User: The target is a hydratase from Stappiaceae.

Target sequence: MSLTADAPTTQTFTWTPTQADFDAFAKLSGDDNPIHVDPEFSARTRFGRTVSHGMLLYTRVFGHLQDLYPDQDHAVQNLMFPNPSYADEELTLTFTENSDQLGEILIEVARTKDGTVTLSGSCTLKGAA

Starting minibinder: QPSKTSIEYAEELLALRRSGRMRIDFEPEDGALRPLGDPNSLSAPPSASGQVRIRLDRRRRRR

Expert: All structures and binding effects discussed here are computed predictions, not measurements.

User: What does the first step do, mutating the binder's Pro2 to Leu and Arg55 to Glu?

Expert: It is predicted to strengthen binding, and both mutations enter the running best. Near the binder's N terminus, Leu2 keeps proline's contacts with target Arg60 and His64 and adds Gly63, while strand position 55 only grazes the target either way. Binder Tyr9 gains target Thr59, but binder Ser3 loses its hydrogen bonds to target Asp67. Leucine's longer reach may help, though neither mutation is tested alone.

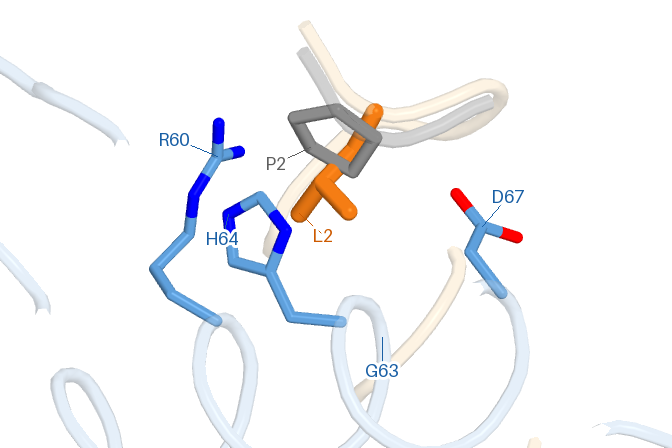
Pro2 to Leu, with the old side chain gray, the new one orange, and target Arg60, Gly63, His64 and Asp67 blue. Only one of the repeated predictions is pictured each time, with dashes for its possible hydrogen bonds; the text goes by what most predictions agree on, which may be fewer bonds.

User: What about Lys4 to Tyr?

Expert: This is predicted to be neutral, so Lys4 stays. Either side chain at this loop position merely brushes target Arg60, apparently leaving the ring little to rest against.

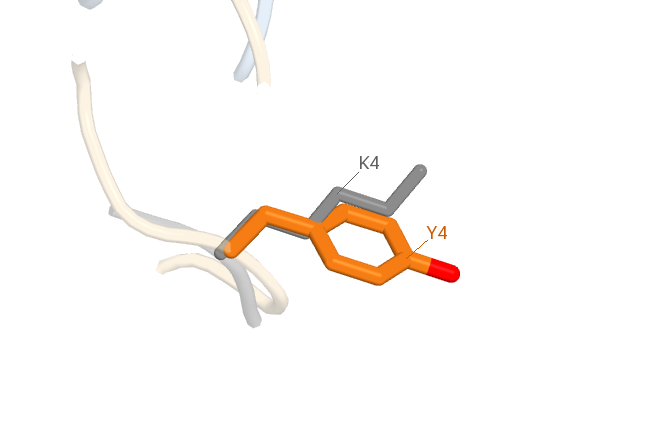
Lys4 to Tyr, with no target residue near enough to draw.

User: And Gly50 to Tyr with Val52 to Gln?

Expert: The pair is predicted to be severely damaging and is dropped. In the running best, Val52 pairs its strand backbone with target Leu79 and leans on Phe81, while loop residue Gly50 makes little contact. The variant cannot be placed reliably. A polar amide may suit that greasy patch poorly, or the loop may need glycine's flexibility.

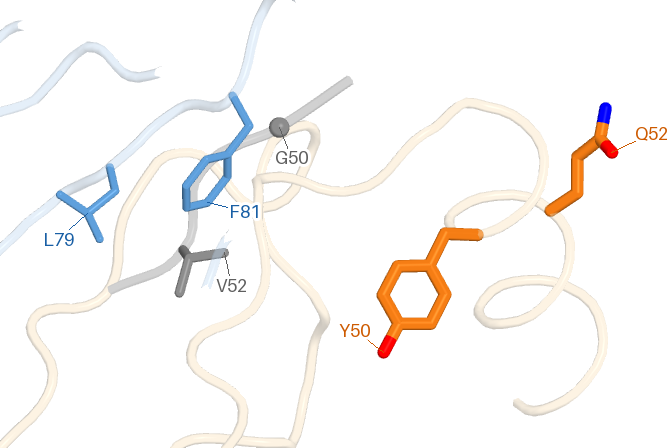
Gly50 to Tyr and Val52 to Gln, overlaid on the earlier pose beside target Leu79 and Phe81.

User: How do Leu42 to Tyr, Ala48 to Ser and Ile54 to Gln fare?

Expert: The predicted effect is strongly negative, and none is kept. Beforehand, loop residue Leu42 touches target Phe25, Ala48 is peripheral, and strand residue Ile54 sits against target Met55 and Tyr58. No dependable binding mode remains. Crowding at 42 or lost hydrophobic packing at 54 could each be responsible.

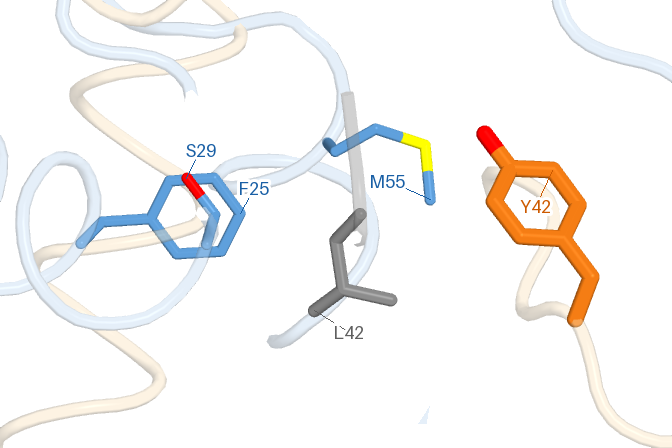
Leu42 to Tyr, superimposed on the earlier pose near target Phe25, Ser29 and Met55.

User: What happens with Ser43 to His, Ala48 to Ile and Ile54 to Asn?

Expert: They are predicted to weaken binding greatly, so the running best stands. The small Ser43 originally fits against target Asp31, where histidine might be cramped. Asparagine at 54 would put a polar group beside target Met55 and Tyr58. Both explanations are inferences, since the variant's position is uncertain.

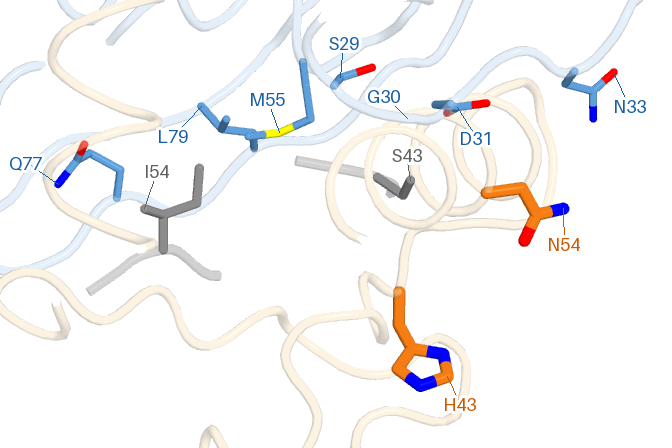
Ile54 to Asn and Ser43 to His on the earlier pose, with target residues including Asp31, Met55 and Leu79.

User: What about Ser41 to Met with Val52 to Ile?

Expert: These are predicted to be tolerated, without enough gain to be kept. Position 41 trades a hydrogen bond to the backbone of target Ser29 for contact with Gly30. Ile52 pairs with the backbone of target Asn78 and Leu79 and packs against the latter, consistent with one branched hydrophobic residue standing in for another.

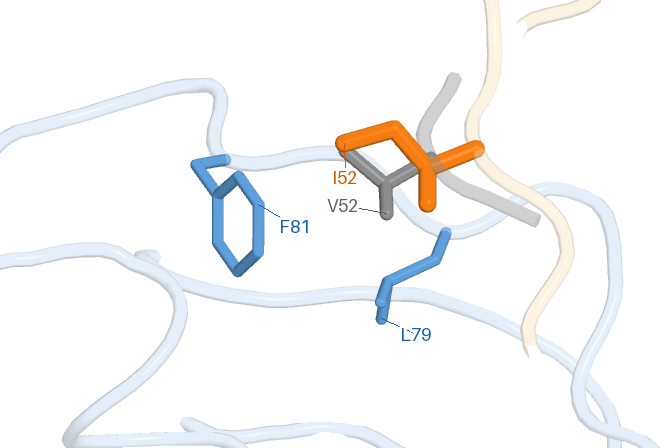
Val52 to Ile beside target Leu79 and Phe81.

User: And Pro35 to Glu with Ala48 to Glu?

Expert: Predicted binding is essentially unchanged, and neither carries forward. Loop position 35 has no lasting target contact in either form. Glu48 forms a salt bridge with target Arg46, but the attraction may only repay the cost of taking the charges partly out of water.

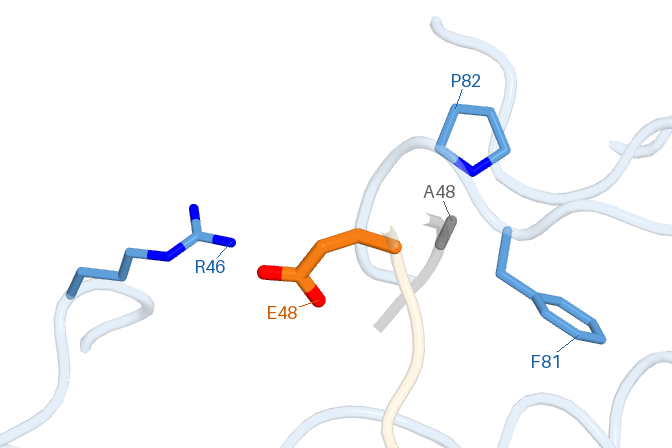
Ala48 to Glu with target Arg46, Phe81 and Pro82.

User: What does Pro46 to His do?

Expert: It is predicted to be harmless, leaving the running best as it is. Proline skims target His36, whereas histidine settles against target His53. That new loop contact appears to add little.

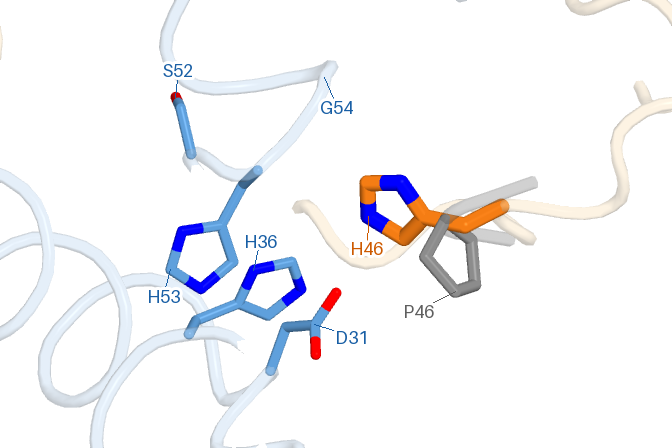
Pro46 to His among target residues including Asp31, His36 and His53.

User: How about Ile7 to Trp, Ile54 to Arg and Arg58 to His?

Expert: This step is predicted to be highly deleterious and is discarded. In the running best, helix residue Ile7 meets target Ala24 and Phe25, Ile54 covers target Met55 and Tyr58, and Arg58 hydrogen bonds to target Gln66 and the Gln72 backbone. No convincing complex emerges, and bulk at 7, charge at 54 and lost bonds at 58 are all plausible causes.

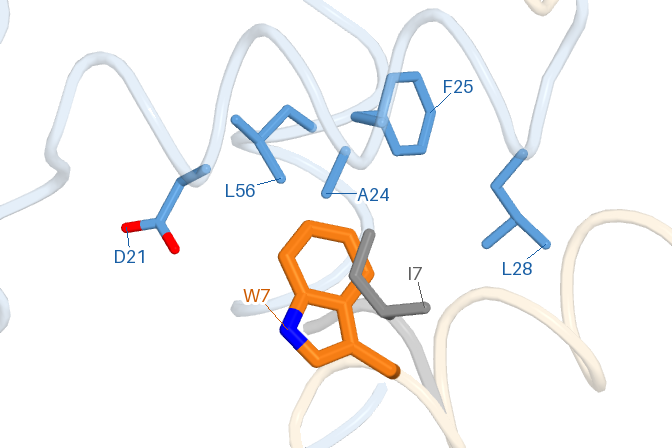
Ile7 to Trp with target residues including Ala24, Phe25 and Leu28.

User: What if Ile54 to Arg comes with Glu55 to Val?

Expert: Binding is again predicted to weaken sharply, and both are rejected. The variant has no trustworthy placement. Because Glu55 hardly engages target Ala75 and Val76, suspicion falls on forcing arginine's charge into the hydrophobic site of Ile54, although this step does not isolate it.

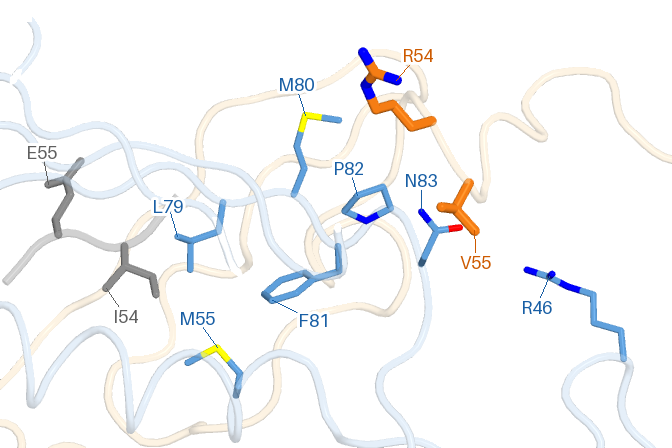
Ile54 to Arg and Glu55 to Val, overlaid on the earlier pose near target Met55, Leu79 and Phe81.

User: What comes of Met22 to Trp and Leu56 to Thr?

Expert: Together they are predicted to be very harmful, so neither stays. Met22, on the binder's first strand, lies just within reach of target Met55 and Tyr58. Leu56, on the second, rests on target Phe62 and pairs with the Ala75 backbone. The new arrangement is unresolved, but tryptophan may be too large, or threonine too short and polar.

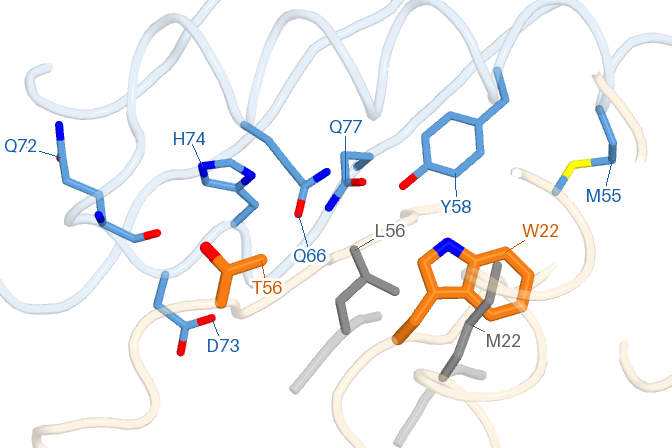
Leu56 to Thr and Met22 to Trp on the earlier pose, with target residues including Met55, Tyr58 and His74.

User: And Thr5 to Tyr with Met22 to Phe?

Expert: The predicted effect is large and negative, and the pair is set aside. Loop residue Thr5 only grazes target Arg60, Met22 is similarly marginal, and the variant finds no reliable fit, so contacts do not explain the loss. Both variants with an aromatic at 22 fare badly, which might reflect disturbed packing within the binder.

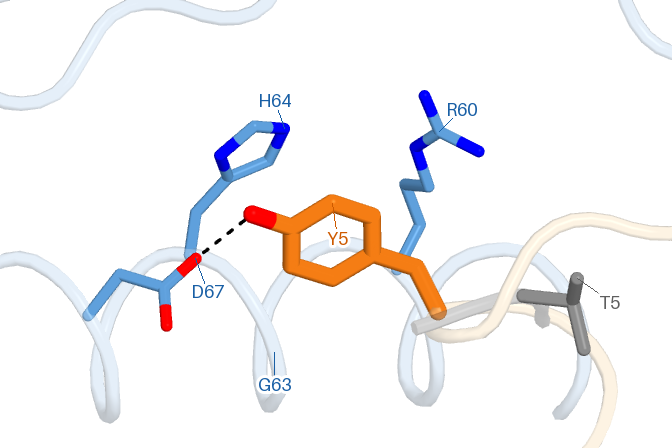
Thr5 to Tyr with target Arg60, Gly63, His64 and Asp67.

User: What does Ser41 to Thr change?

Expert: It is predicted to be neutral and is not adopted. Threonine retains a hydroxyl but loses serine's hydrogen bond to the backbone of target Ser29, suggesting that this bond is dispensable.

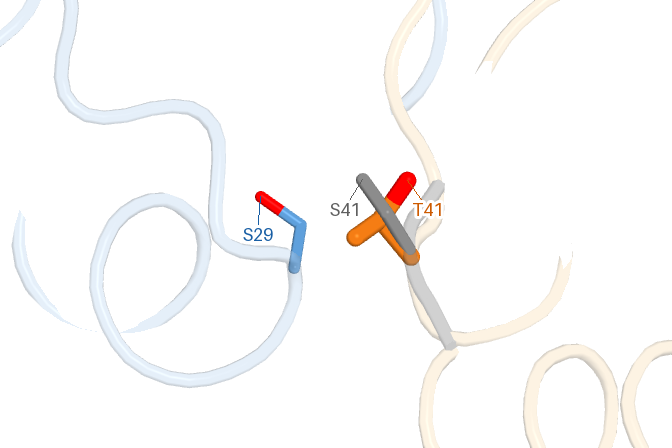
Ser41 to Thr beside target Ser29.

User: How does Glu11 to Leu fare?

Expert: The mutation is predicted to be tolerated, with no clear benefit, so Glu11 remains. Both side chains reach from the helix to target Leu28. Glutamate's carbon stem may already supply the useful packing.

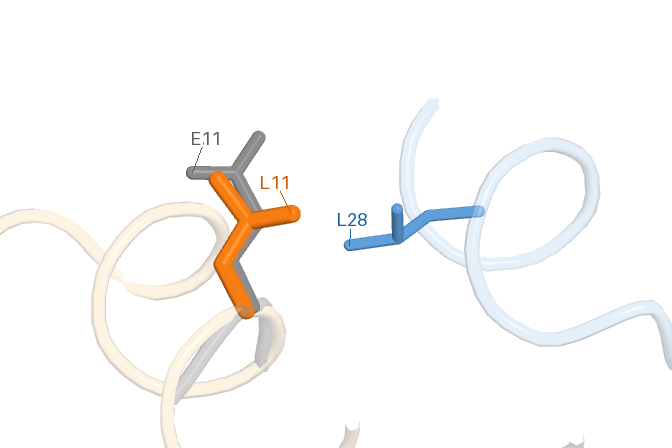
Glu11 to Leu beside target Leu28.

User: And Glu11 to Met with Ala48 to Met?

Expert: Predicted binding stays about level, and the running best is unchanged. Met11 preserves the contact with target Leu28, while position 48 goes from brushing target Phe81 to brushing Arg46. The added hydrophobic surface seems to find little more to cover.

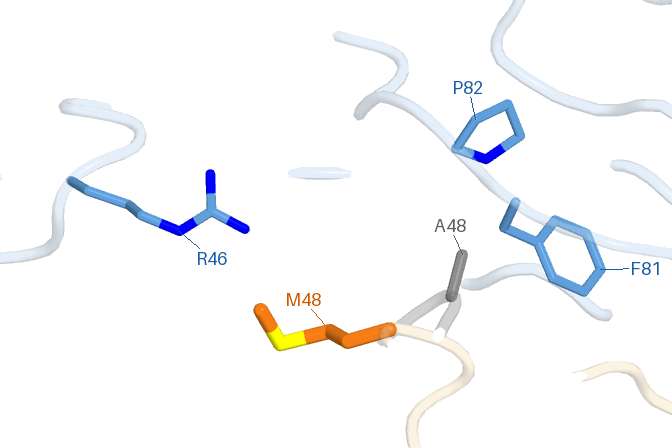
Ala48 to Met with target Arg46, Phe81 and Pro82.

User: What about Ser41 to Asn with Val52 to Leu?

Expert: This pair is predicted to be harmless but no advance, and is left behind. Asn41 gives up the hydrogen bond to target Ser29. Leu52 maintains strand pairing and touches both target Leu79 and Phe81, so several aliphatic shapes seem acceptable there.

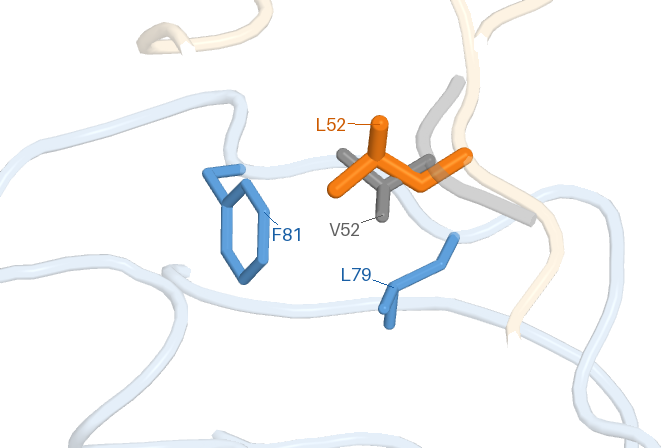
Val52 to Leu beside target Leu79 and Phe81.

User: What happens with Ser43 to Val, Ala44 to Ile and Pro46 to His?

Expert: The combination is predicted to be beneficial, and all three loop mutations join the running best. Val43 keeps the contact with target Asp31 and adds Gly30. Ile44 keeps target Met55 and extends to Phe81, both good partners for a larger hydrophobic side chain. His46 has no steady contact here and is predicted to be neutral alone, which points toward 43 and 44 without separating their contributions.

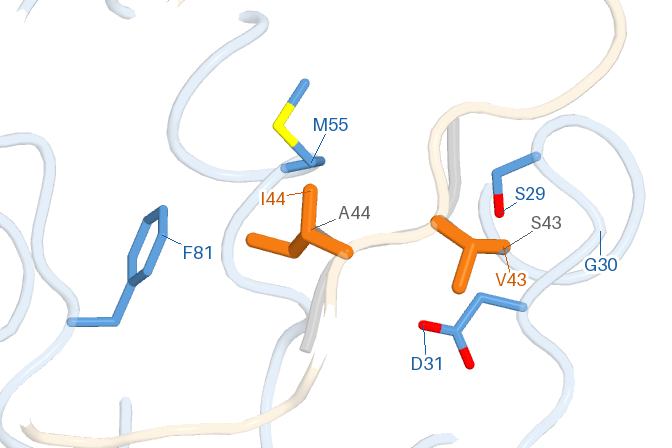
Ser43 to Val and Ala44 to Ile with target residues including Gly30, Asp31, Met55 and Phe81.

User: What does Leu56 to Ile do?

Expert: It is predicted to strengthen binding and is carried forward. Like leucine, Ile56 lies against target Phe62 and His74 and pairs with the His74 backbone, though a hydrogen bond to target Lys126 disappears. Binder Gln51 gains a bond to the backbone of target Asn78, while binder Leu42 loses its bond to target Ser29 and binder Ile44 leaves target Phe81. These exchanges do not clearly explain the gain. Isoleucine's preference for strands may steady the pairing.

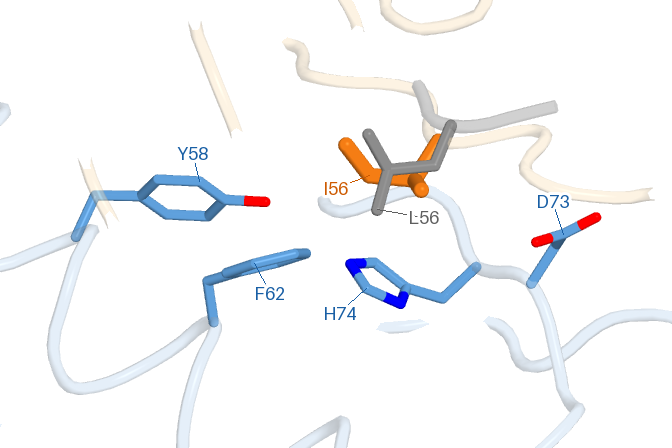
Leu56 to Ile with target Tyr58, Phe62, Asp73 and His74.

User: Which design is best overall?

Expert: It is the one combining Pro2 to Leu, Ser43 to Val, Ala44 to Ile, Pro46 to His, Arg55 to Glu and Leu56 to Ile. It is predicted to bind far better than the starting design, with a confidently modelled interface.

Final sequence: QLSKTSIEYAEELLALRRSGRMRIDFEPEDGALRPLGDPNSLVIPHSASGQVRIEIDRRRRRR

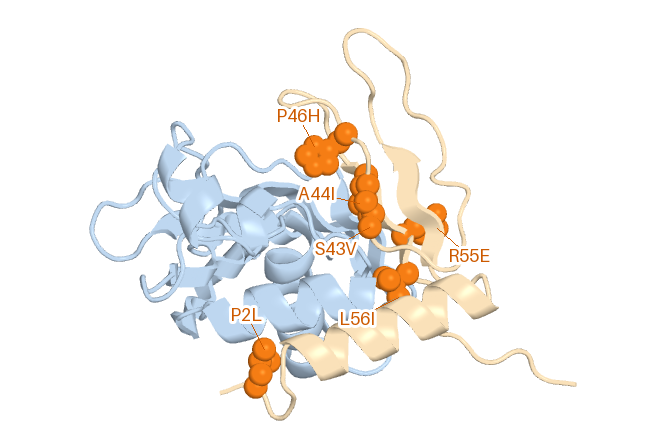
The whole final complex, with the target pale blue, the binder pale orange and side chains that differ from the start as orange spheres.

User: What does this target want from a binder?

Expert: The predictions favor a helix and a strand that together cover its hydrophobic surface. On the helix, Ile7, Tyr9, Ala10, Leu13 and Leu14 present a largely nonpolar face to target Phe25, Leu28, Tyr58 and Phe62, while the preceding Leu2 reaches target Arg60, Gly63 and His64. The strand pairs its backbone with the target between His74 and Leu79, with Val, Ile or Leu accepted at 52 and Ile favored at 54 and 56.

In the binder's loop, the predictions favor Val43 and Ile44, introduced together with His46, against target Asp31 and Met55. Salt bridges from binder Glu55 to target Lys126 and from binder Arg58 to target Asp73 accompany the packing, though their separate worth is unknown. Changes tried at binder positions 4, 11, 35 and 41, and Glu or Met at 48, offer little.

The predictions chiefly argue against polar or charged residues at 52, 54 and 56, and against aromatics at 22. Each warning rests on combined mutations, and the most consistent concerns Ile54, where every variant carrying a replacement is predicted to bind far worse.